# Antibody variants against an ArsR family transcriptional regulator

Target sequence: MDRQTAEQLAKLLKAVADPARLQLLALINSSPGKSACACDLTQPLGLSQPTVSHHLKVLKEAGIVDREQRGTWAWFSINQSRLQQIAQALA

Starting antibody Fv: VH: QVQLQESGPGLVKPSQTLSLTCSFSGFSSTESLPTFGWIRQPSGKGLEWLAHIFYNDEKDYNPSLKSRLTISKDTSKNQVSLKITSVTAADTAVYFCARAWGHNGVLNSWGQGTLVTVSS VL: DIQMTQSTSSLSASVGDRVTITCRASQSIDNILNWYQQKPGKAVKLLIYWAKNLQSGVPSRFSGSGSGTDYTLTISSLQQEDFATYFCQQAYDESWTFGQGTKLEIK

The starting heavy chain meets helical target residues Cys39, Asp40, Gln43 and Pro44, and a loop at Ser31 and Pro32. The light chain touches target Gly33, Arg70, Gly71 and Trp75. Numbering runs sequentially along each chain.

All structures and binding effects here are computed, not measured. Each variant is made from, and compared with, the best design so far.

## Variant 1

What happens to binding with aspartate in place of light-chain Tyr92?

Result: Predicted binding stays put. This CDR-L3 position loses its contact with target Gly71, which appears dispensable.

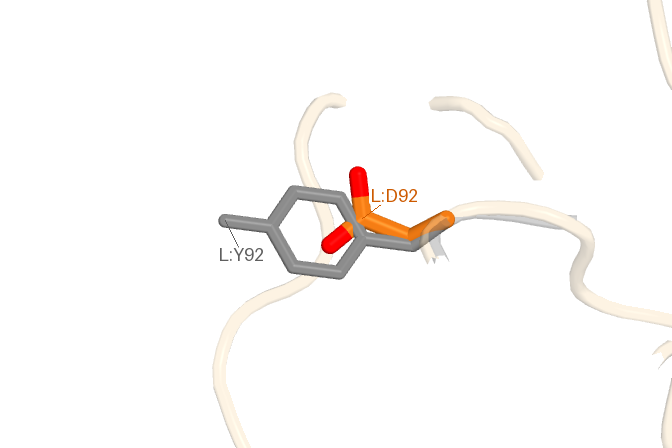
Aspartate (orange) in place of light-chain Tyr92 (gray), with the old binder overlaid on the new pose and no target residue (otherwise blue) within range. Throughout, dashed lines are the polar contacts of just the one model drawn; the text counts only contacts that most of the models share.

## Variant 2

Does serine in place of light-chain Ala91 make the antibody stickier?

Result: No, it is predicted to be about equally sticky. Neither residue steadily touches the target, though the pose shifts and trades contacts elsewhere.

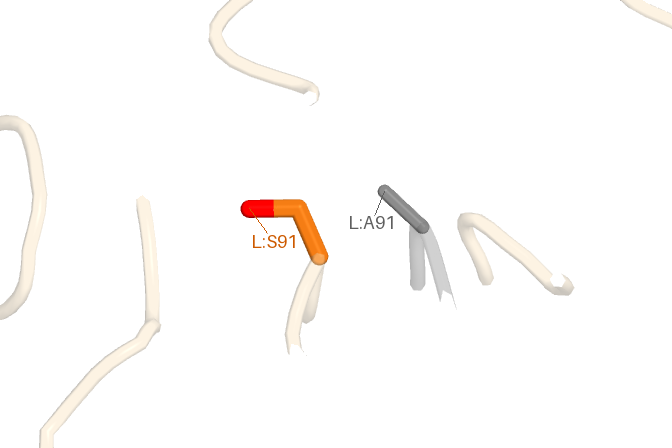
Serine in place of light-chain Ala91, with no target residue nearby.

## Variant 3

Does tyrosine in place of heavy-chain His103 weaken binding?

Result: Yes, predicted binding is far weaker. The CDR-H3 histidine lies against target Cys39 and Asp40, hydrogen-bonding to Asp40 through both backbone and side chain. Tyrosine yields no reliable pose, perhaps because its larger ring cannot reproduce that geometry.

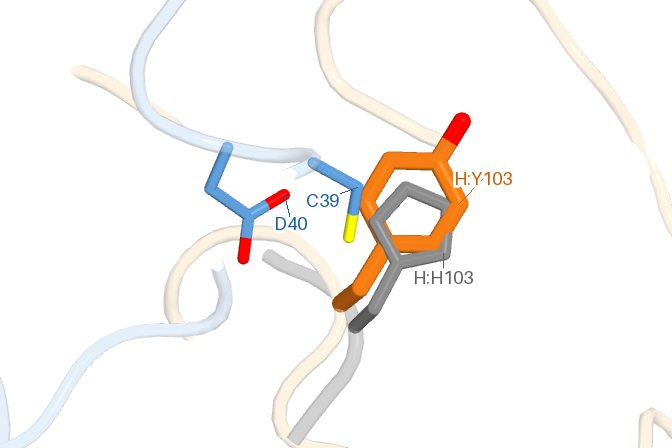
Tyrosine in place of heavy-chain His103, beside target Cys39 and Asp40.

## Variant 4

Would tryptophan in place of heavy-chain His103 help or hurt?

Result: It hurts predicted binding badly, leaving the pose uncertain. Tryptophan also has a ring NH, so a donor alone seems insufficient beside target Asp40; size probably matters.

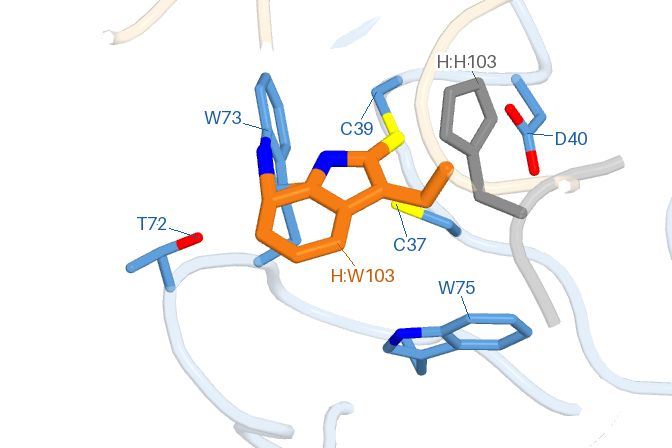
Tryptophan in place of heavy-chain His103, near target Cys39, Asp40, Trp73 and Trp75.

## Variant 5

Up, down or flat: binding with histidine in place of heavy-chain Leu33?

Result: Down, by prediction. The CDR-H1 leucine rests against target Asp40 and Pro44. Histidine gives no dependable pose and may be too polar for the proline ring.

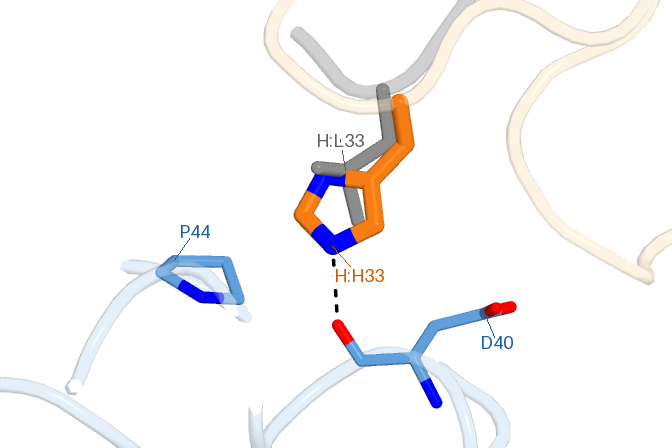
Histidine in place of heavy-chain Leu33, beside target Asp40 and Pro44.

## Variant 6

Does binding improve with tyrosine in place of heavy-chain His103 and leucine in place of light-chain Asp30?

Result: No, predicted binding is far worse, with no trustworthy pose. The original aspartate only grazes target Gly71. Tyrosine alone is already very damaging, so leucine's effect is unclear.

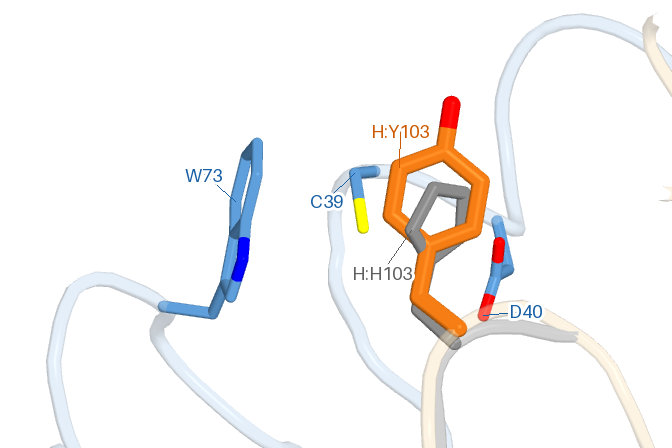
Tyrosine in place of heavy-chain His103, overlaid on the earlier pose near target Cys39, Asp40 and Trp73.

## Variant 7

What happens with proline in place of heavy-chain Trp101?

Result: Predicted binding holds about level. This CDR-H3 position stops touching target Ser31, Pro32, Ala36 and Asp40. The pose shifts, possibly compensating: heavy-chain Tyr55 hydrogen-bonds to the target's Cys39 backbone, and heavy-chain His103 reaches target Cys37 and Trp73.

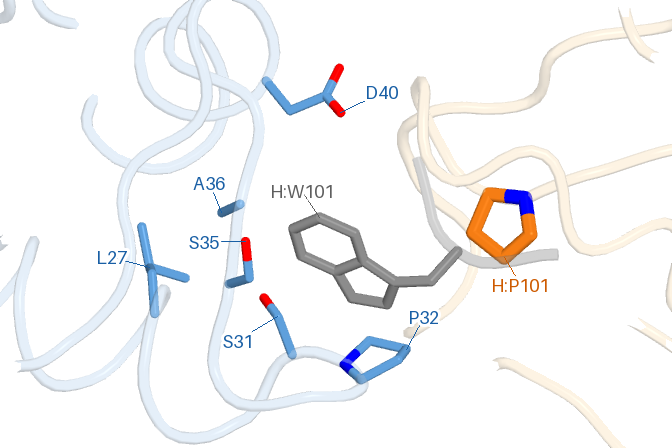
Proline in place of heavy-chain Trp101, near target Ser31, Pro32, Ala36 and Asp40.

## Variant 8

Does threonine in place of heavy-chain Asn104 make the antibody stickier?

Result: No, modelled binding is about equal. Both polar residues touch target Trp75. The starting antibody remains the best design so far.

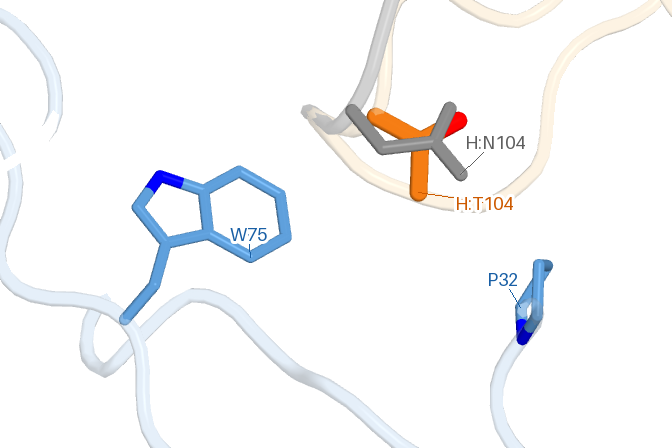
Threonine in place of heavy-chain Asn104, near target Pro32 and Trp75.

## Variant 9

Is binding weaker with serine in place of heavy-chain Asn104 and glutamine in place of heavy-chain Asn108?

Result: It is predicted to be stronger, in fact, and both replacements carry forward. The smaller serine trades target Trp75 for Pro32, which the longer glutamine also contacts. Heavy-chain Trp101 gains hydrogen bonds to target Ser30, and heavy-chain Leu33 reaches target Leu27. Neither replacement can take sole credit.

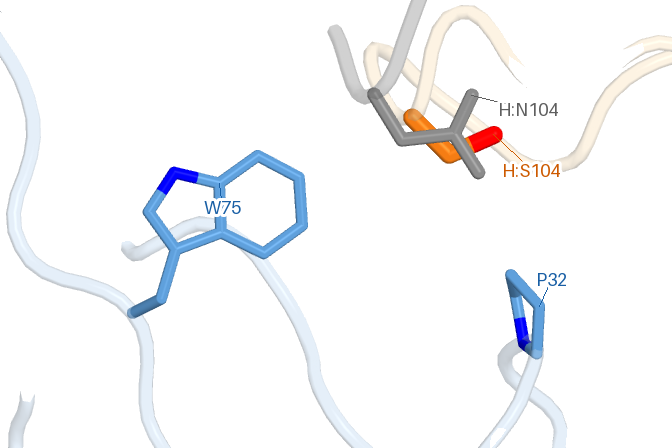
Serine in place of heavy-chain Asn104, near target Pro32 and Trp75.

## Variant 10

Would glutamate in place of heavy-chain Gln108 help or hurt?

Result: It hurts predicted binding, so glutamine stays. Glutamate only brushes target Pro32, and heavy-chain Trp101 loses its bonds to target Ser30. With size nearly unchanged, charge is the likely cause.

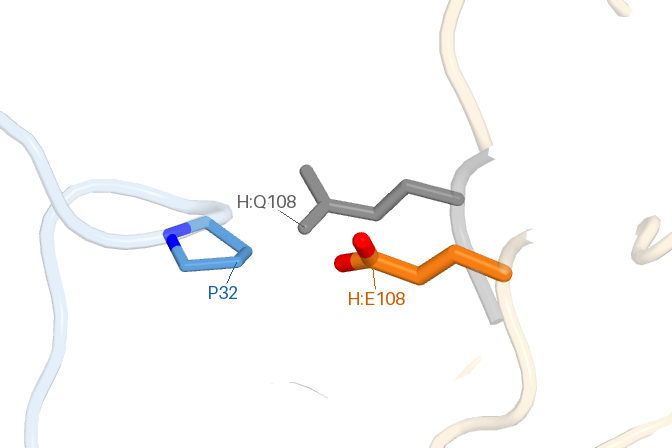
Glutamate in place of heavy-chain Gln108, beside target Pro32.

## Variant 11

Up, down or flat: binding with aspartate in place of heavy-chain Ser32?

Result: Sharply up, by prediction, and aspartate is kept. Serine grazes target Leu27 and Ser30, whereas aspartate makes no lasting contact. Neighbouring heavy-chain Glu31 now meets target Ala26 and Leu27, suggesting that CDR-H1 settles differently, though contacts do not fully explain the gain.

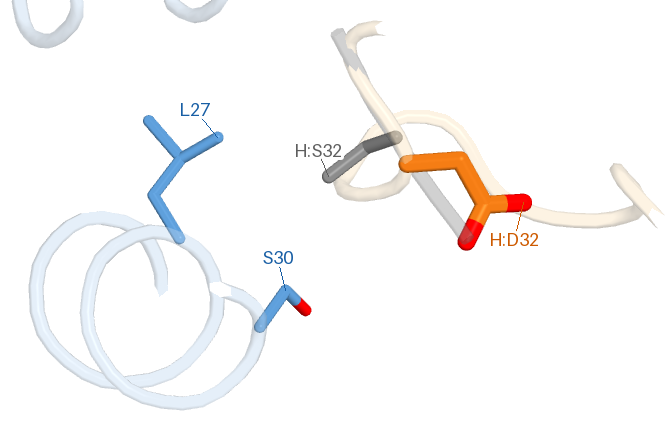
Aspartate in place of heavy-chain Ser32, near target Leu27 and Ser30.

## Variant 12

Does binding improve with glutamate in place of heavy-chain Tyr55 and histidine in place of heavy-chain Asn56?

Result: No, predicted binding is worse, and neither is kept. In CDR-H2, tyrosine touches target Pro44 and hydrogen-bonds to Asp40; glutamate does neither and may repel that aspartate. Histidine touches target Gln43 without asparagine's hydrogen bond. Either loss could matter.

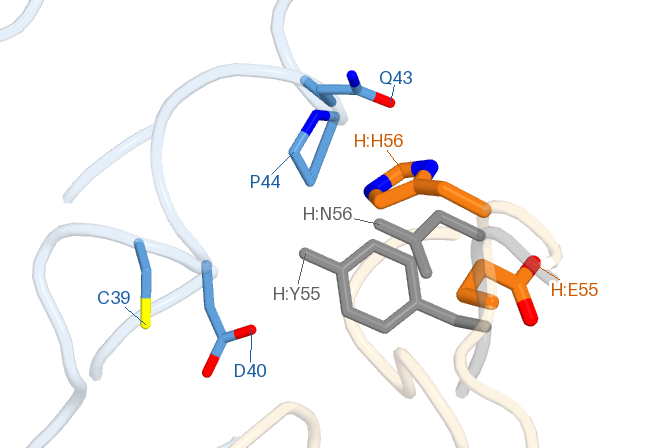
Glutamate and histidine in place of heavy-chain Tyr55 and Asn56, near target Asp40, Gln43 and Pro44.

## Variant 13

What happens with lysine in place of heavy-chain His103?

Result: Predicted binding decreases, so histidine stays. Lysine retains contact with target Cys39 and Asp40, including the backbone hydrogen bond, but loses the side-chain bond to Asp40. Positive charge apparently cannot substitute for a well-placed donor.

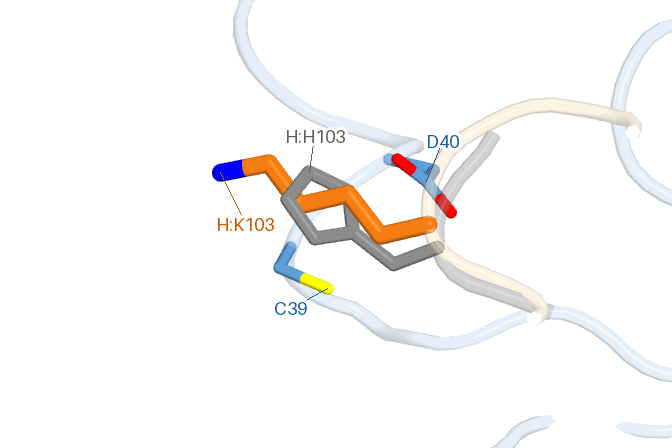
Lysine in place of heavy-chain His103, beside target Cys39 and Asp40.

## Variant 14

Does tyrosine in place of heavy-chain Glu31 make the antibody stickier?

Result: Yes, it is predicted to be stickier and becomes the best design so far. Tyrosine keeps contact with target Ala26 and Leu27 and adds Leu45. Its ring probably suits this nonpolar helical patch better than a carboxylate.

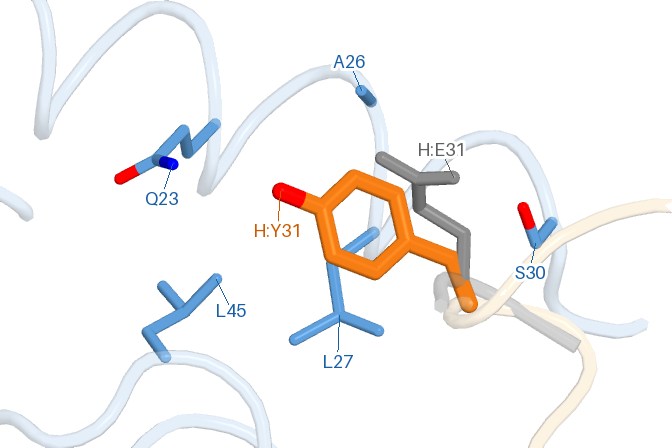
Tyrosine in place of heavy-chain Glu31, near target Ala26, Leu27 and Leu45.

## Variant 15

Is binding weaker with tryptophan in place of heavy-chain Tyr31 and serine in place of heavy-chain Leu33?

Result: Yes, far weaker by prediction, and both are dropped. No reliable pose emerges. Tryptophan may crowd the nonpolar patch, or serine may be too small to cover target Leu27 and Pro44.

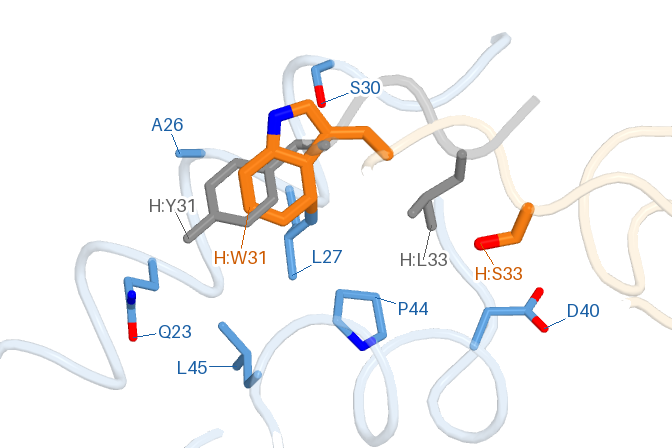
Tryptophan and serine in place of heavy-chain Tyr31 and Leu33, near target Ala26, Leu27, Pro44 and Leu45.

## Variant 16

Would phenylalanine in place of heavy-chain Leu107 help or hurt?

Result: Neither, really, in the prediction, and leucine stays. This CDR-H3 position makes no persistent target contact with either side chain.

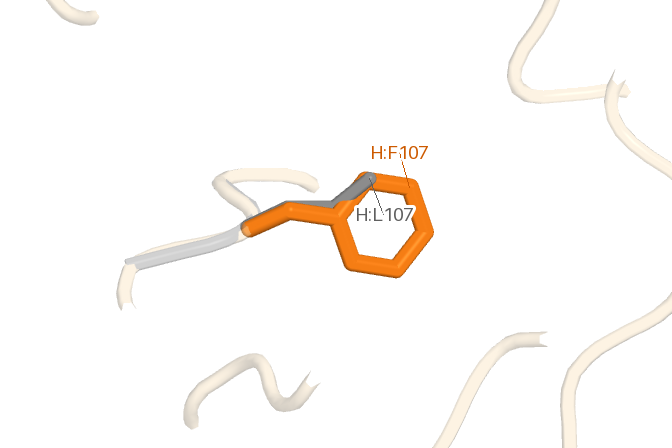
Phenylalanine in place of heavy-chain Leu107, with no target residue nearby.

## Variant 17

Up, down or flat: binding with lysine in place of heavy-chain Leu33 and asparagine in place of heavy-chain Ser104?

Result: Steeply down, by prediction, with an uncertain pose; neither is kept. Lysine's charge may be unwelcome beside target Leu27 and Pro44, while asparagine may undo serine's contact with target Pro32. Their effects cannot be separated.

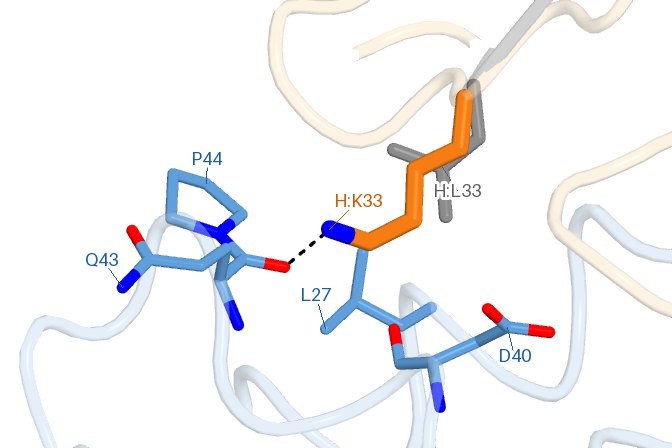
Lysine in place of heavy-chain Leu33, near target Leu27, Asp40, Gln43 and Pro44.

## Variant 18

Does valine in place of heavy-chain Trp101 improve binding?

Result: No, predicted binding is worse, so tryptophan stays. Tryptophan spans target Leu27, Ser30, Ser31, Pro32, Ala36 and Asp40, hydrogen-bonding to the Ser30 backbone; valine reaches only Pro32. Variant 7 may tolerate proline because its pose shifts and tryptophan has fewer contacts to lose there.

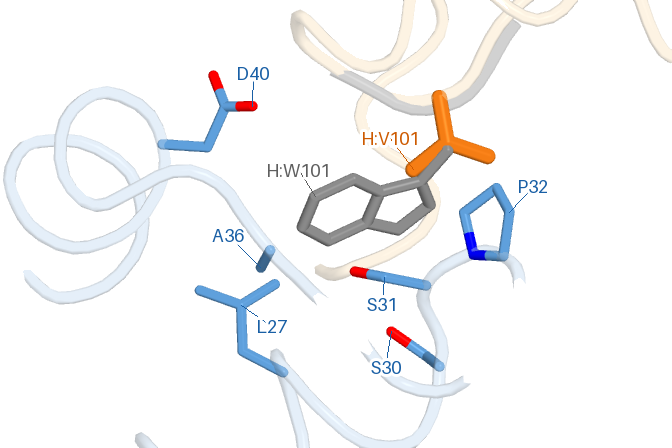
Valine in place of heavy-chain Trp101, near target Leu27, Ser30, Pro32 and Asp40.

## The best design overall

Variant 14 is predicted to bind far better than the start. It carries heavy-chain Tyr31, Asp32, Ser104 and Gln108, with the light chain unchanged.

Final sequence: VH: QVQLQESGPGLVKPSQTLSLTCSFSGFSSTYDLPTFGWIRQPSGKGLEWLAHIFYNDEKDYNPSLKSRLTISKDTSKNQVSLKITSVTAADTAVYFCARAWGHSGVLQSWGQGTLVTVSS VL: DIQMTQSTSSLSASVGDRVTITCRASQSIDNILNWYQQKPGKAVKLLIYWAKNLQSGVPSRFSGSGSGTDYTLTISSLQQEDFATYFCQQAYDESWTFGQGTKLEIK

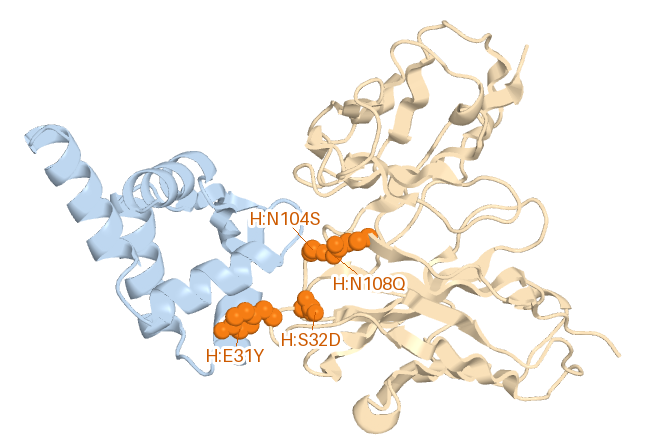
The final complex, with the target pale blue, the antibody pale orange and replaced side chains as orange spheres.

## What this target wants

The predictions favor hydrogen bonds to target Asp40 from heavy-chain His103 and Tyr55, flanked by nonpolar packing: aromatic heavy-chain Tyr31 on target Ala26, Leu27 and Leu45, and aliphatic heavy-chain Leu33 on target Leu27 and Pro44. They also favor broad heavy-chain Trp101 across target Ser30 to Pro32, with heavy-chain Ser104 and Gln108 as a pair. Heavy-chain Asp32 seems to help indirectly. The two CDR-L3 replacements matter little.

On the heavy chain, the predictions argue against larger rings or lysine at 103, polar or charged residues at 33, valine at 101, and glutamate at 108 and possibly 55.